# Design review: an antibody Fv against a Streptomyces acyl carrier protein

The starting design was an antibody Fv that sat across a helical face of a Streptomyces acyl carrier protein and an adjoining loop. Residues are numbered sequentially along each chain, not by an antibody convention.

Target sequence: MDRAEIEERVINLLAEAVVVPREDVEDLRTDLREDLGVDSMDYVELITVLERDLGQQVEREELAYVRTVGDVVDLVQRLVSRRDAAAGAAAGTNAAADAPATAAG

Starting design: VH: EVKLHQSGAELVNPGASVKISCKAPGYSSNDDIWEWVKQRPGHGLEWIGEIILRWEFPNYNEKFKDKATFTADTSSNTAYMQLSSLTSDDSAVYYCAKTSSGYWGQGTTVTVSS VL: DIELTQSPSSMYASLGERVTITCKASQDIYNNLNWFQQKPGKSPKTLIYHASNLADGVPSRFSGSGSGQDYSLIISSLEFEDMGIYYCLQRSFFRSTFGGGTKLELK

Here is the predicted structure of the unmutated complex.
């Protein structure tokens, strides 16, 4: 999955989650708090959905740097890379079992 | 209508530290936000910060970043706040809260003597 | 940081009066605003969450309204037990702030 595809999926996910037109989240500089009104409960829910979809845990050190739509894209890119690395390490024939819909192509 | 239980009152010397506990009755804490609030006598409420229990991820009001340290124990549904280098300005009632759920602790009075 | 300005800082009202307390935010807070009541010597009690939702066990004479930067707590008919200090809190991830409080006293 390349960067452009990740951006597209994150923008769609956020637009659905915040219930706004896609155009309100297309600018990667859009601030989750200041521009979209995300609170701490919404933030925890967003991270939890991403972890479930990608079958990868977010580390607490990563949470501090997630402020904008672009930061969510960067986080997802890291999670996808970790999933792909884990799948390569398990190349002894076992499929990654519980990864949700955002599998790398 | 107290839903959170805090540890008891503390009388301490200047320069000491205290650790306040806040325990919730049984429900999942992994998806919850735990907040800490200060109230000096005759003053309003002041938000100290929050911890996301699941990650032990604290977020501090800048004013308190060098004063308070948050930790948690998910197995016991308990959050902790440690206050360090205490001065008379730290004498206050300290509350824990889960404002998204509408729960407040009973408060813990900290008195810094001279 | 988002600042909250409560008005008035204190007020007197009579039993049965309609009371309005306001909270003005320095920027749009997207209805992420809670209202609390604190009686002397007691913990705060949640009245309203998400600007307009009445918390469980809170009398229906309390209501919240507003959007954007401007929010209000309304007591439709003041009761003796409603005396105390009222606070608003804006909730955003990583940084919440309280208003300065409004002391409500019986006239």
């Amino acid at each position: 999955m390349d960067r452009a595809e990740i951006e597209e999926r994150v923008i769609n996910l956020l637009a659905e989650a915040v219930v706004v037109p896609r155009e309100d989240v297309e600018d990667l500089r859009t601030d989750l708090r200041e521009d979209l009104g995300v609170d701490s409960m919404d933030y925890v829910e967003l991270i939890t959905v991403l972890e479930r979809d990608l079958g990868q845990q977010v580390e607490r050190e990563e949470l501090a740097y997630v402020r904008t739509v672009g930061d969510v894209v960067d986080l997802v890119q890291r999670l996808v890379s970790r999933r792909d690395a884990a799948a390569g390490a398990a190349a002894g024939t076992n499929a990654a079992a519980d990864a949700p819909a955002t599998a790398a192509g | 209508e107290v839903k959170l239980h805090q540890s008891g009152a503390e009388l301490v010397n200047p320069g000491a530290s205290v650790k306040i506990s806040c325990k919730a009755p049984g429900y999942s804490s992994n998806d919850d936000i735990w907040e800490w609030v200060k109230q000096r006598p005759g003053h309003g409420l002041e938000w100290i910060g929050e911890i996301i229990l699941r990650w032990e991820f604290p977020n501090y009001n800048e004013k308190f970043k060098d004063k308070a340290t948050f930790t948690a124990d998910t197995s016991s549904n308990t959050a902790y706040m440690q206050l360090s280098s205490l001065t008379s300005d730290d004498s206050a009632v300290y509350y824990c809260a889960k404002t998204s759920s509408g729960y407040w602790g009973q408060g813990t009075t900290v008195t810094v003597s001279s | 940081d988002i600042e909250l300005t409560q008005s008035p800082s204190s007020m007197y009202a009579s039993l049965g009066e309609r009371v309005t307390i306001t909270c003005k935010a320095s920027q749009d807070i997207y209805n992420n605003l809670n209202w609390f009541q604190q009686k002397p010597g007691k913990s705060p009690k949640t009245l309203i969450y998400h600007a307009s939702n009445l918390a469980d066990g809170v009398p229906s004479r309390f209501s919240g309204s507003g959007s954007g930067q401007d929010y209000s707590l309304i007591i439709s008919s003041l009761e003796f037990e409603d005396m105390g200090i009222y606070y608003c809190l804006q909730r955003s991830f990583f940084r919440s702030t309280f208003g300065g409080g409004t002391k409500l006293e019986l006239k």

Heavy-chain CDR-H2 covered a largely hydrophobic patch formed by target Val44, Ile47, Leu63 and Ala64, with polar contacts around it. Light-chain CDR-L1 and CDR-L3 lay along the acid-rich stretch from target Arg33 to Ser40. All structures and binding effects described here were computed rather than measured.

## 1. Light-chain Phe94 to Leu

Light-chain Phe94 to Leu — predicted call: far worse than the starting design. The CDR-L3 phenylalanine had only grazed target Val66, yet with leucine the Fv could not be placed reliably on the target. So faint a contact did not explain the loss, although the ring may have helped to shape its own loop.

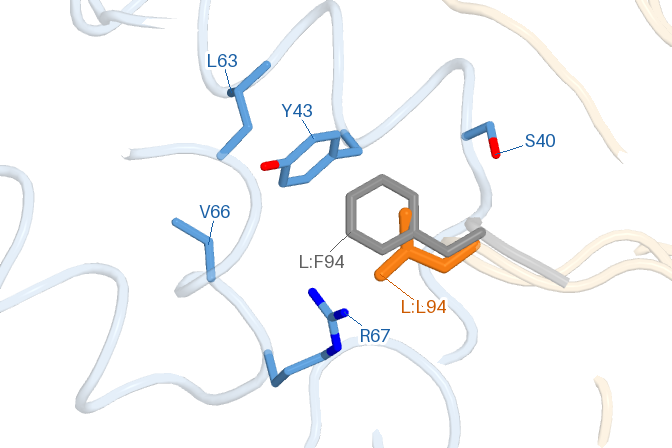
Light-chain Phe94 to Leu, with the old side chain gray, the new one orange, and target residues including Tyr43, Val66 and Arg67 blue. Each close-up shows one of several predicted models, with close polar atoms joined by dashes; some don't hold up in repeat predictions, and the text doesn't count them.

## 2. Heavy-chain Trp55 to Val

The predicted affinity for heavy-chain Trp55 to Val showed a steep decline from the incumbent, still the starting design. This CDR-H2 tryptophan had rested against target Val44, Ile47, Arg60 and Leu63 while hydrogen bonding to the backbone of target Val58. The valine variant had no dependable pose. A small branched side chain probably could not span that patch, and it had no equivalent of the indole NH.

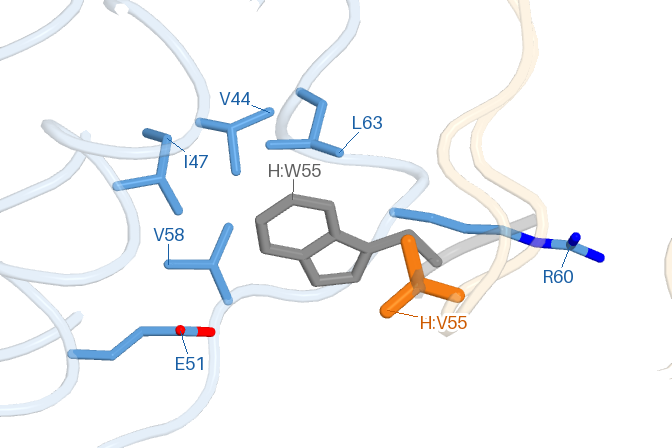
Heavy-chain Trp55 to Val, laid onto the earlier pose, among target Val44, Ile47, Val58, Arg60 and Leu63.

## 3. Heavy-chain Arg54 to Thr

The short version for heavy-chain Arg54 to Thr: much worse binding was expected. From CDR-H2, arginine had formed a hydrogen bond with target Thr48 and a salt bridge with target Glu51. With threonine, the arrangement of the complex became uncertain. Threonine can hydrogen bond, but it is short and neutral, so the loss of reach and charge was a plausible cause.

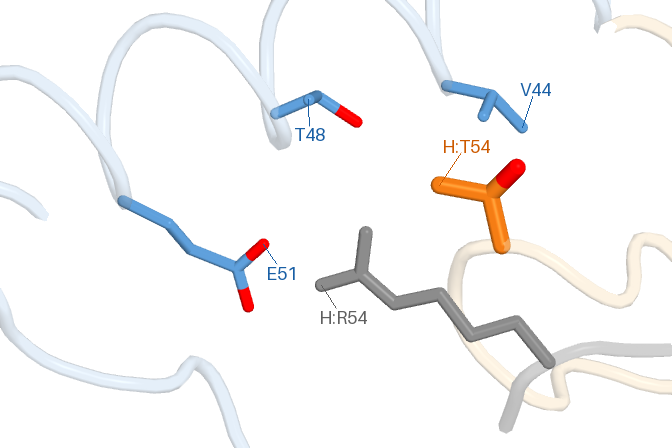
Heavy-chain Arg54 to Thr, superposed on the earlier pose, beside target Val44, Thr48 and Glu51.

## 4. Light-chain Tyr30 to Ile

Here light-chain Tyr30 to Ile lowered predicted binding sharply. The CDR-L1 tyrosine had lain against target Asp35, Leu36 and Gly37 and hydrogen bonded to the backbone of target Glu34 and Asp35. No convincing complex emerged with isoleucine. The mutation removed both the flat ring and its hydroxyl, so this variant alone could not tell which mattered.

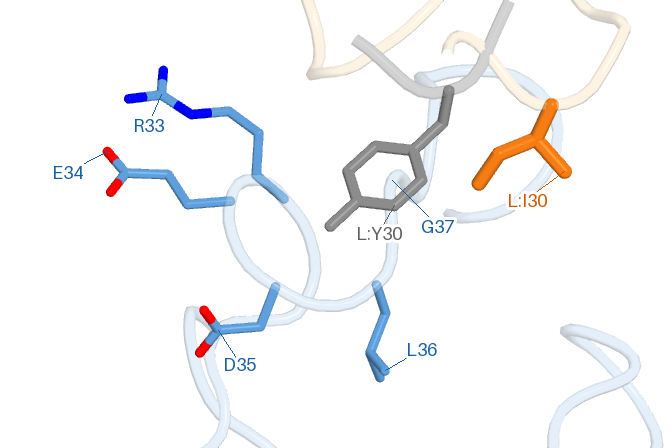
Light-chain Tyr30 to Ile beside the target stretch from Arg33 to Gly37.

## 5. Heavy-chain Glu56 to Tyr

Heavy-chain Glu56 to Tyr — computed call: far worse. This CDR-H2 residue had hydrogen bonded to target Arg60 through its own backbone, and the variant lacked a trustworthy pose. Tyrosine could in principle make the same bond, so that contact did not account for the result. Glutamate's charge may have suited the nearby arginine, or the bulky ring may have disturbed the loop.

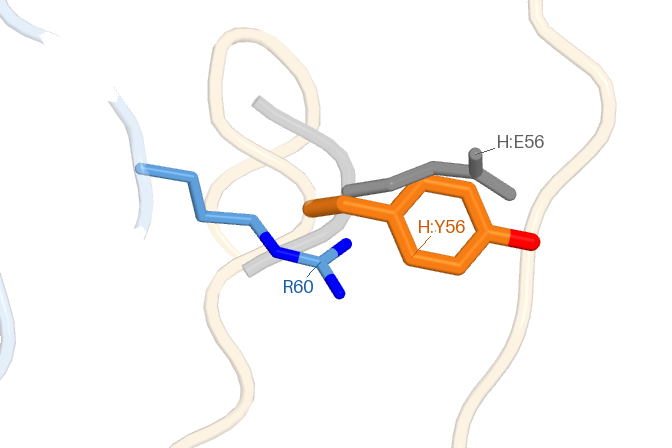
Heavy-chain Glu56 to Tyr next to target Arg60.

## 6. Light-chain Asn32 to Lys

The modelled affinity for light-chain Asn32 to Lys was an improvement over the incumbent. Asparagine at this CDR-L1 position had hydrogen bonded to the backbone of target Gly37. Lysine kept that bond, lay against target Asp39, and formed salt bridges with target Asp39 and Asp42. Its long, positively charged side chain appeared to complement an acidic pair that asparagine had left unused. The mutation was carried forward.

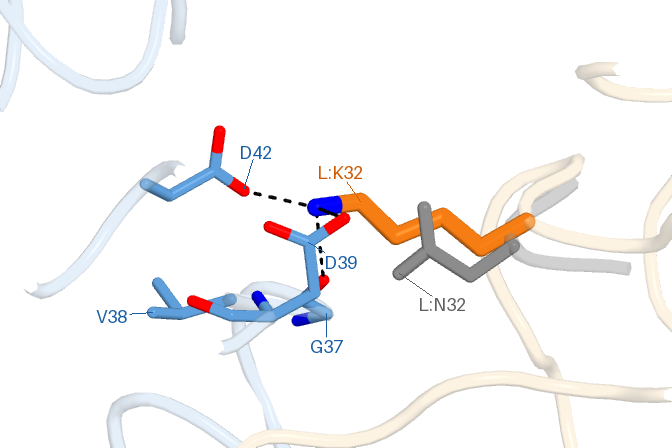
Light-chain Asn32 to Lys with target Gly37, Val38, Asp39 and Asp42.

## 7. Heavy-chain Asn30 to Asp

The short version for heavy-chain Asn30 to Asp: little or no change in binding was predicted. Neither residue made a persistent contact with the target from this CDR-H1 position, so the added negative charge presumably had little to act on. The incumbent kept its asparagine.

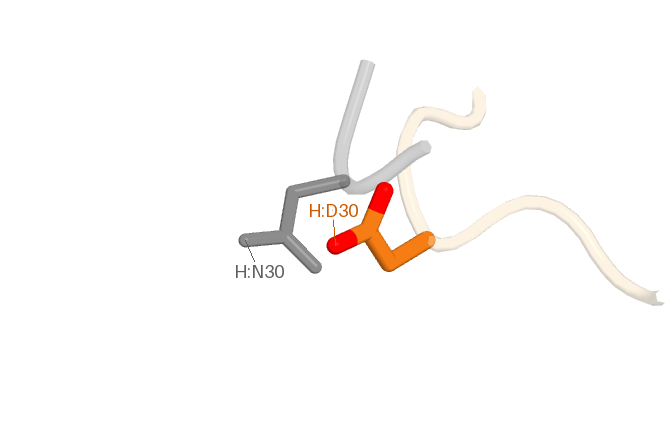
Heavy-chain Asn30 to Asp, with no target residue near enough to be drawn.

## 8. Heavy-chain Arg54 to Leu

Here heavy-chain Arg54 to Leu greatly lowered modelled binding. Leucine could supply neither the hydrogen bond to target Thr48 nor the salt bridge to target Glu51, and the variant found no well-defined position on the target. Together with the threonine result, this suggested that the site depended on arginine's charged tip, which hydrophobic bulk could not replace.

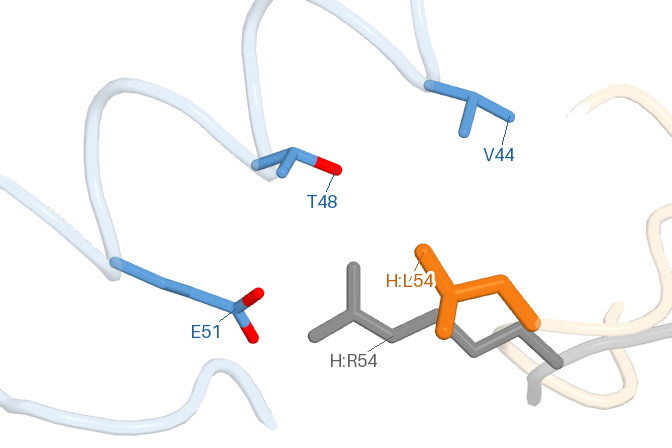
Heavy-chain Arg54 to Leu, laid onto the earlier pose, near target Val44, Thr48 and Glu51.

## 9. Heavy-chain Asn30 to Arg

Heavy-chain Asn30 to Arg — predicted call: no real difference. Like asparagine, arginine held no lasting contact with the target. Elsewhere, heavy-chain Ile33 gained packing against target Met41 and Val44, while light-chain Phe93 picked up target Glu34 and lost its packing with target Val38 and Tyr43. These shifts brought no apparent net benefit, and the mutation was not kept.

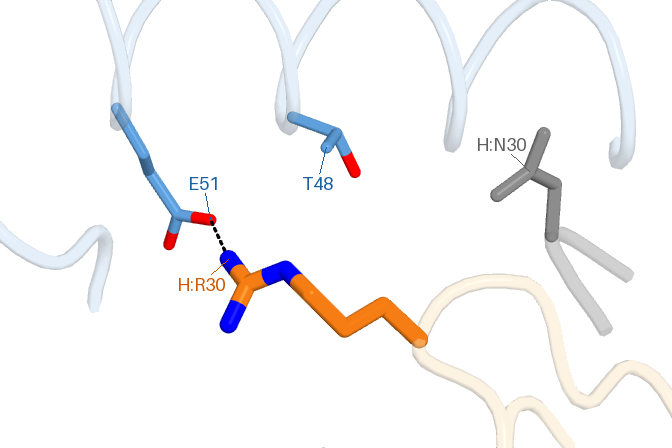
Heavy-chain Asn30 to Arg, with the old binder laid onto the new pose and target Thr48 and Glu51 drawn.

## 10. Light-chain Tyr30 to Trp

The computed affinity for light-chain Tyr30 to Trp showed no clear departure from the incumbent. Tryptophan preserved the packing against target Asp35, Leu36 and Gly37 but gave up tyrosine's hydrogen bond to the backbone of target Glu34. Set beside the isoleucine variant, this implied that an aromatic face mattered more than the hydroxyl. The incumbent was unchanged.

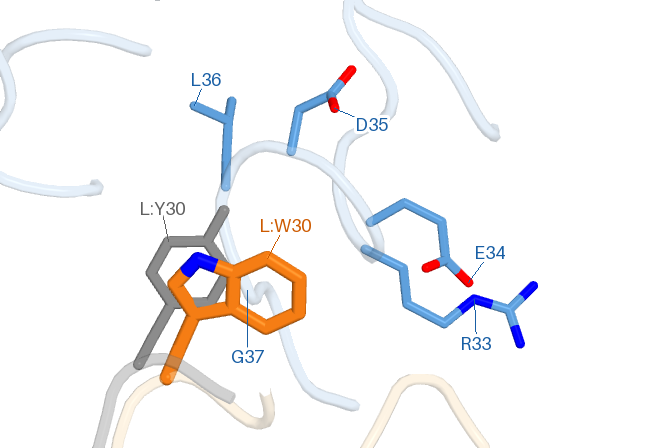
Light-chain Tyr30 to Trp against target Glu34, Asp35, Leu36 and Gly37.

## 11. Light-chain Ser92 to Trp

The short version for light-chain Ser92 to Trp: worse binding was expected. The CDR-L3 serine had touched target Arg33, and tryptophan extended that contact to target Glu34. The backbone of light-chain Phe94 gained a hydrogen bond to target Ser40, but light-chain Arg95 came close to target Arg33. Repulsion between the arginines, or the cost of fitting a large ring, may have outweighed the new contacts. Serine stayed.

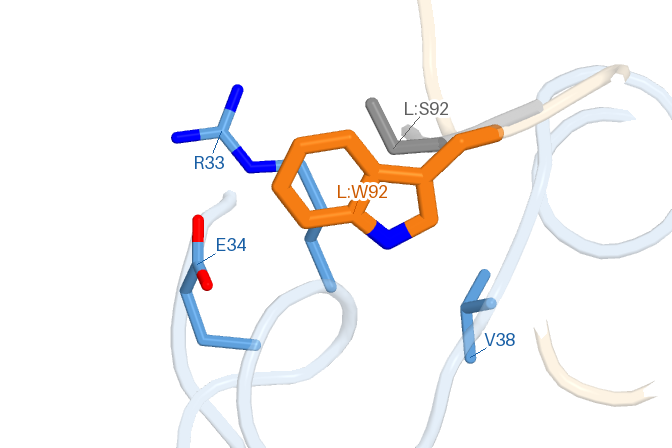
Light-chain Ser92 to Trp near target Arg33, Glu34 and Val38.

## 12. Light-chain Lys32 to Tyr

Here light-chain Lys32 to Tyr cut predicted binding severely. Lysine had linked the backbone of target Gly37 with the carboxylates of target Asp39 and Asp42, whereas tyrosine left the binding mode unresolved. Lost charge was probably only part of the reason, since neutral asparagine had supported a pose. The rigid ring may also have fitted poorly against the target loop.

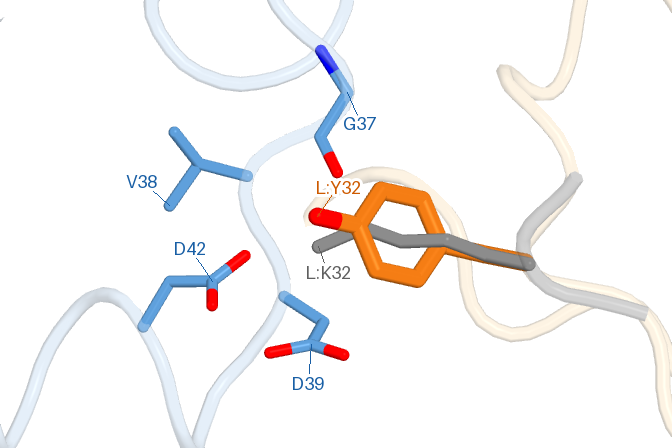
Light-chain Lys32 to Tyr, superposed on the earlier pose, with target Gly37, Asp39 and Asp42.

## 13. Light-chain Tyr30 to Phe

Light-chain Tyr30 to Phe — modelled call: better. Phenylalanine still covered target Asp35, Leu36 and Gly37, and it met target Glu34 through packing in place of a hydrogen bond. Light-chain Phe93 meanwhile lost its packing with target Val38. The ring appeared sufficient without the hydroxyl, though the contacts did not show why the variant improved. It became the incumbent, carrying light-chain Phe30 and Lys32.

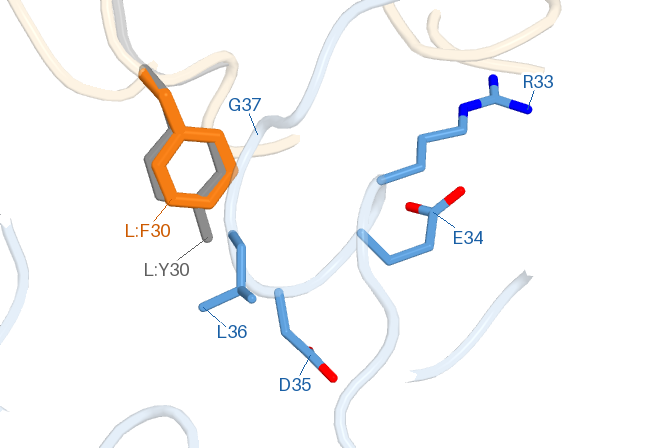
Light-chain Tyr30 to Phe alongside target Arg33 through Gly37.

## 14. Light-chain Phe93 to Leu

The predicted affinity for light-chain Phe93 to Leu rose above that of the incumbent. Both residues at this CDR-L3 position nestled against target Arg33, Asp39 and Tyr43 and shared a backbone-to-backbone hydrogen bond with target Val38. The difference lay nearby: light-chain Arg91 recovered the salt bridge to target Asp39 seen in the starting design. The smaller hydrophobic side chain may have let the loop settle more favorably. Leucine was carried forward.

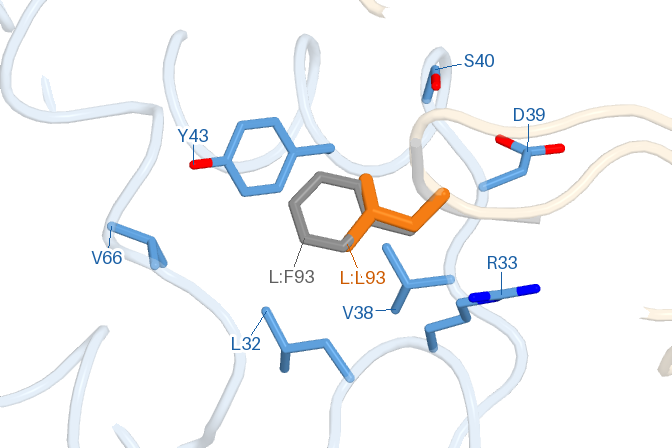
Light-chain Phe93 to Leu among target Arg33, Val38, Asp39 and Tyr43.

## 15. Light-chain Phe30 to Gly

The short version for light-chain Phe30 to Gly: far weaker binding was predicted. Phenylalanine had covered target Glu34 through Gly37, while glycine kept no consistent hold on the target. Losing that packing surface was the simplest explanation, and extra flexibility in CDR-L1 may have added to the cost.

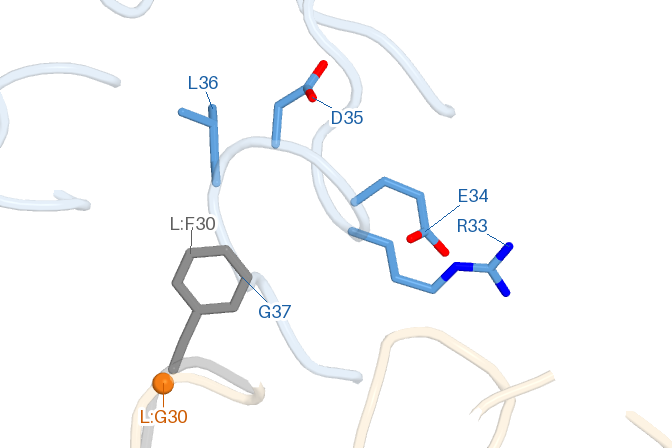
Light-chain Phe30 to Gly opposite target Glu34, Asp35, Leu36 and Gly37.

## 16. Heavy-chain Arg54 to Tyr

Here heavy-chain Arg54 to Tyr lowered computed binding by a wide margin. The Fv adopted a different pose, and arginine's links to target Thr48 and Glu51 were gone. Tyrosine instead hydrogen bonded to target Asp31, bonded through its backbone to target Arg33, and leaned on target Arg33 and Arg67. These contacts evidently did not compensate, strengthening the inference that arginine helped to fix the Fv's orientation.

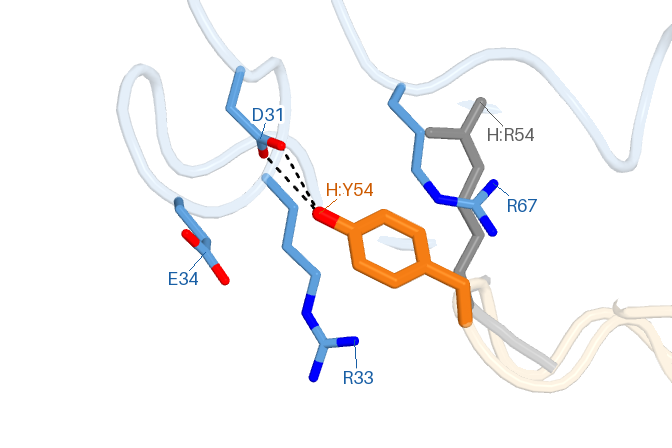
Heavy-chain Arg54 to Tyr, with the old binder laid onto the new pose, near target Asp31, Arg33 and Arg67.

## 17. Light-chain Phe30 to His

Light-chain Phe30 to His — predicted call: about the same. Histidine stayed against target Leu36 and Gly37, and exchanged packing with target Glu34 and Asp35 for a hydrogen bond to the backbone of target Glu34. The smaller, polar ring seemed to make a roughly even trade. The incumbent retained phenylalanine.

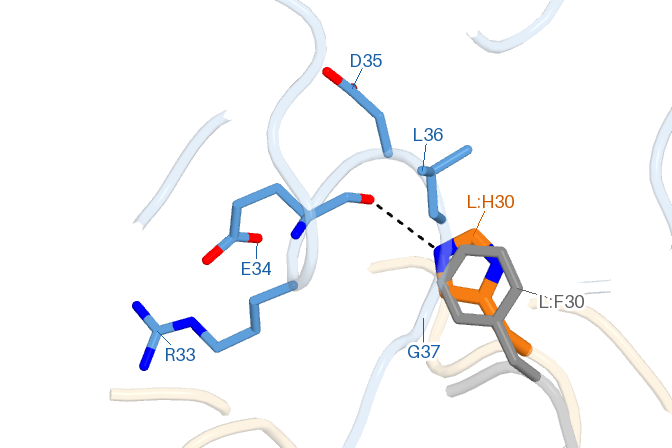
Light-chain Phe30 to His beside target Glu34, Asp35, Leu36 and Gly37.

## The best design

The best design carried three light-chain mutations: Asn32 to Lys, Tyr30 to Phe and Phe93 to Leu. It was predicted to bind far better than the starting design, and its interface was modelled with confidence.

Final design: VH: EVKLHQSGAELVNPGASVKISCKAPGYSSNDDIWEWVKQRPGHGLEWIGEIILRWEFPNYNEKFKDKATFTADTSSNTAYMQLSSLTSDDSAVYYCAKTSSGYWGQGTTVTVSS VL: DIELTQSPSSMYASLGERVTITCKASQDIFNKLNWFQQKPGKSPKTLIYHASNLADGVPSRFSGSGSGQDYSLIISSLEFEDMGIYYCLQRSLFRSTFGGGTKLELK

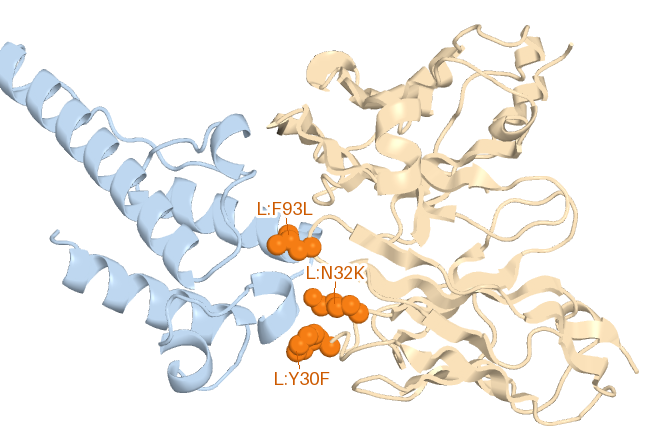
The whole final complex, with the target pale blue, the binder pale orange, and side chains that differ from the start as orange spheres.

## What this target wants from a binder

On the heavy chain, the predictions favored leaving CDR-H2 intact: a long, positive Arg54 for target Thr48 and Glu51, a broad Trp55 over the hydrophobic patch, and Glu56 beside target Arg60. Every replacement tried at these positions was heavily penalized. Heavy-chain Ile33, Glu50, Ile52 and Phe57 also contacted the target but were never varied, while heavy-chain position 30 accepted either charge without benefit.

On the light chain, they favored a flat ring at position 30 against target Glu34 through Gly37, with phenylalanine ahead of tyrosine and histidine about level with phenylalanine. They also favored positive charge facing the target's aspartates, from light-chain Lys32 and probably Arg91. In CDR-L3, the preference was for serine over tryptophan at 92, leucine over phenylalanine at 93, and phenylalanine over leucine at 94.

The predictions argued against a neutral residue at heavy-chain 54, a small one at heavy-chain 55, a non-aromatic one at light-chain 30, and bulky rings at heavy-chain 56 or light-chain 32 and 92. Bringing positive charge close to target Arg33 may also be worth avoiding.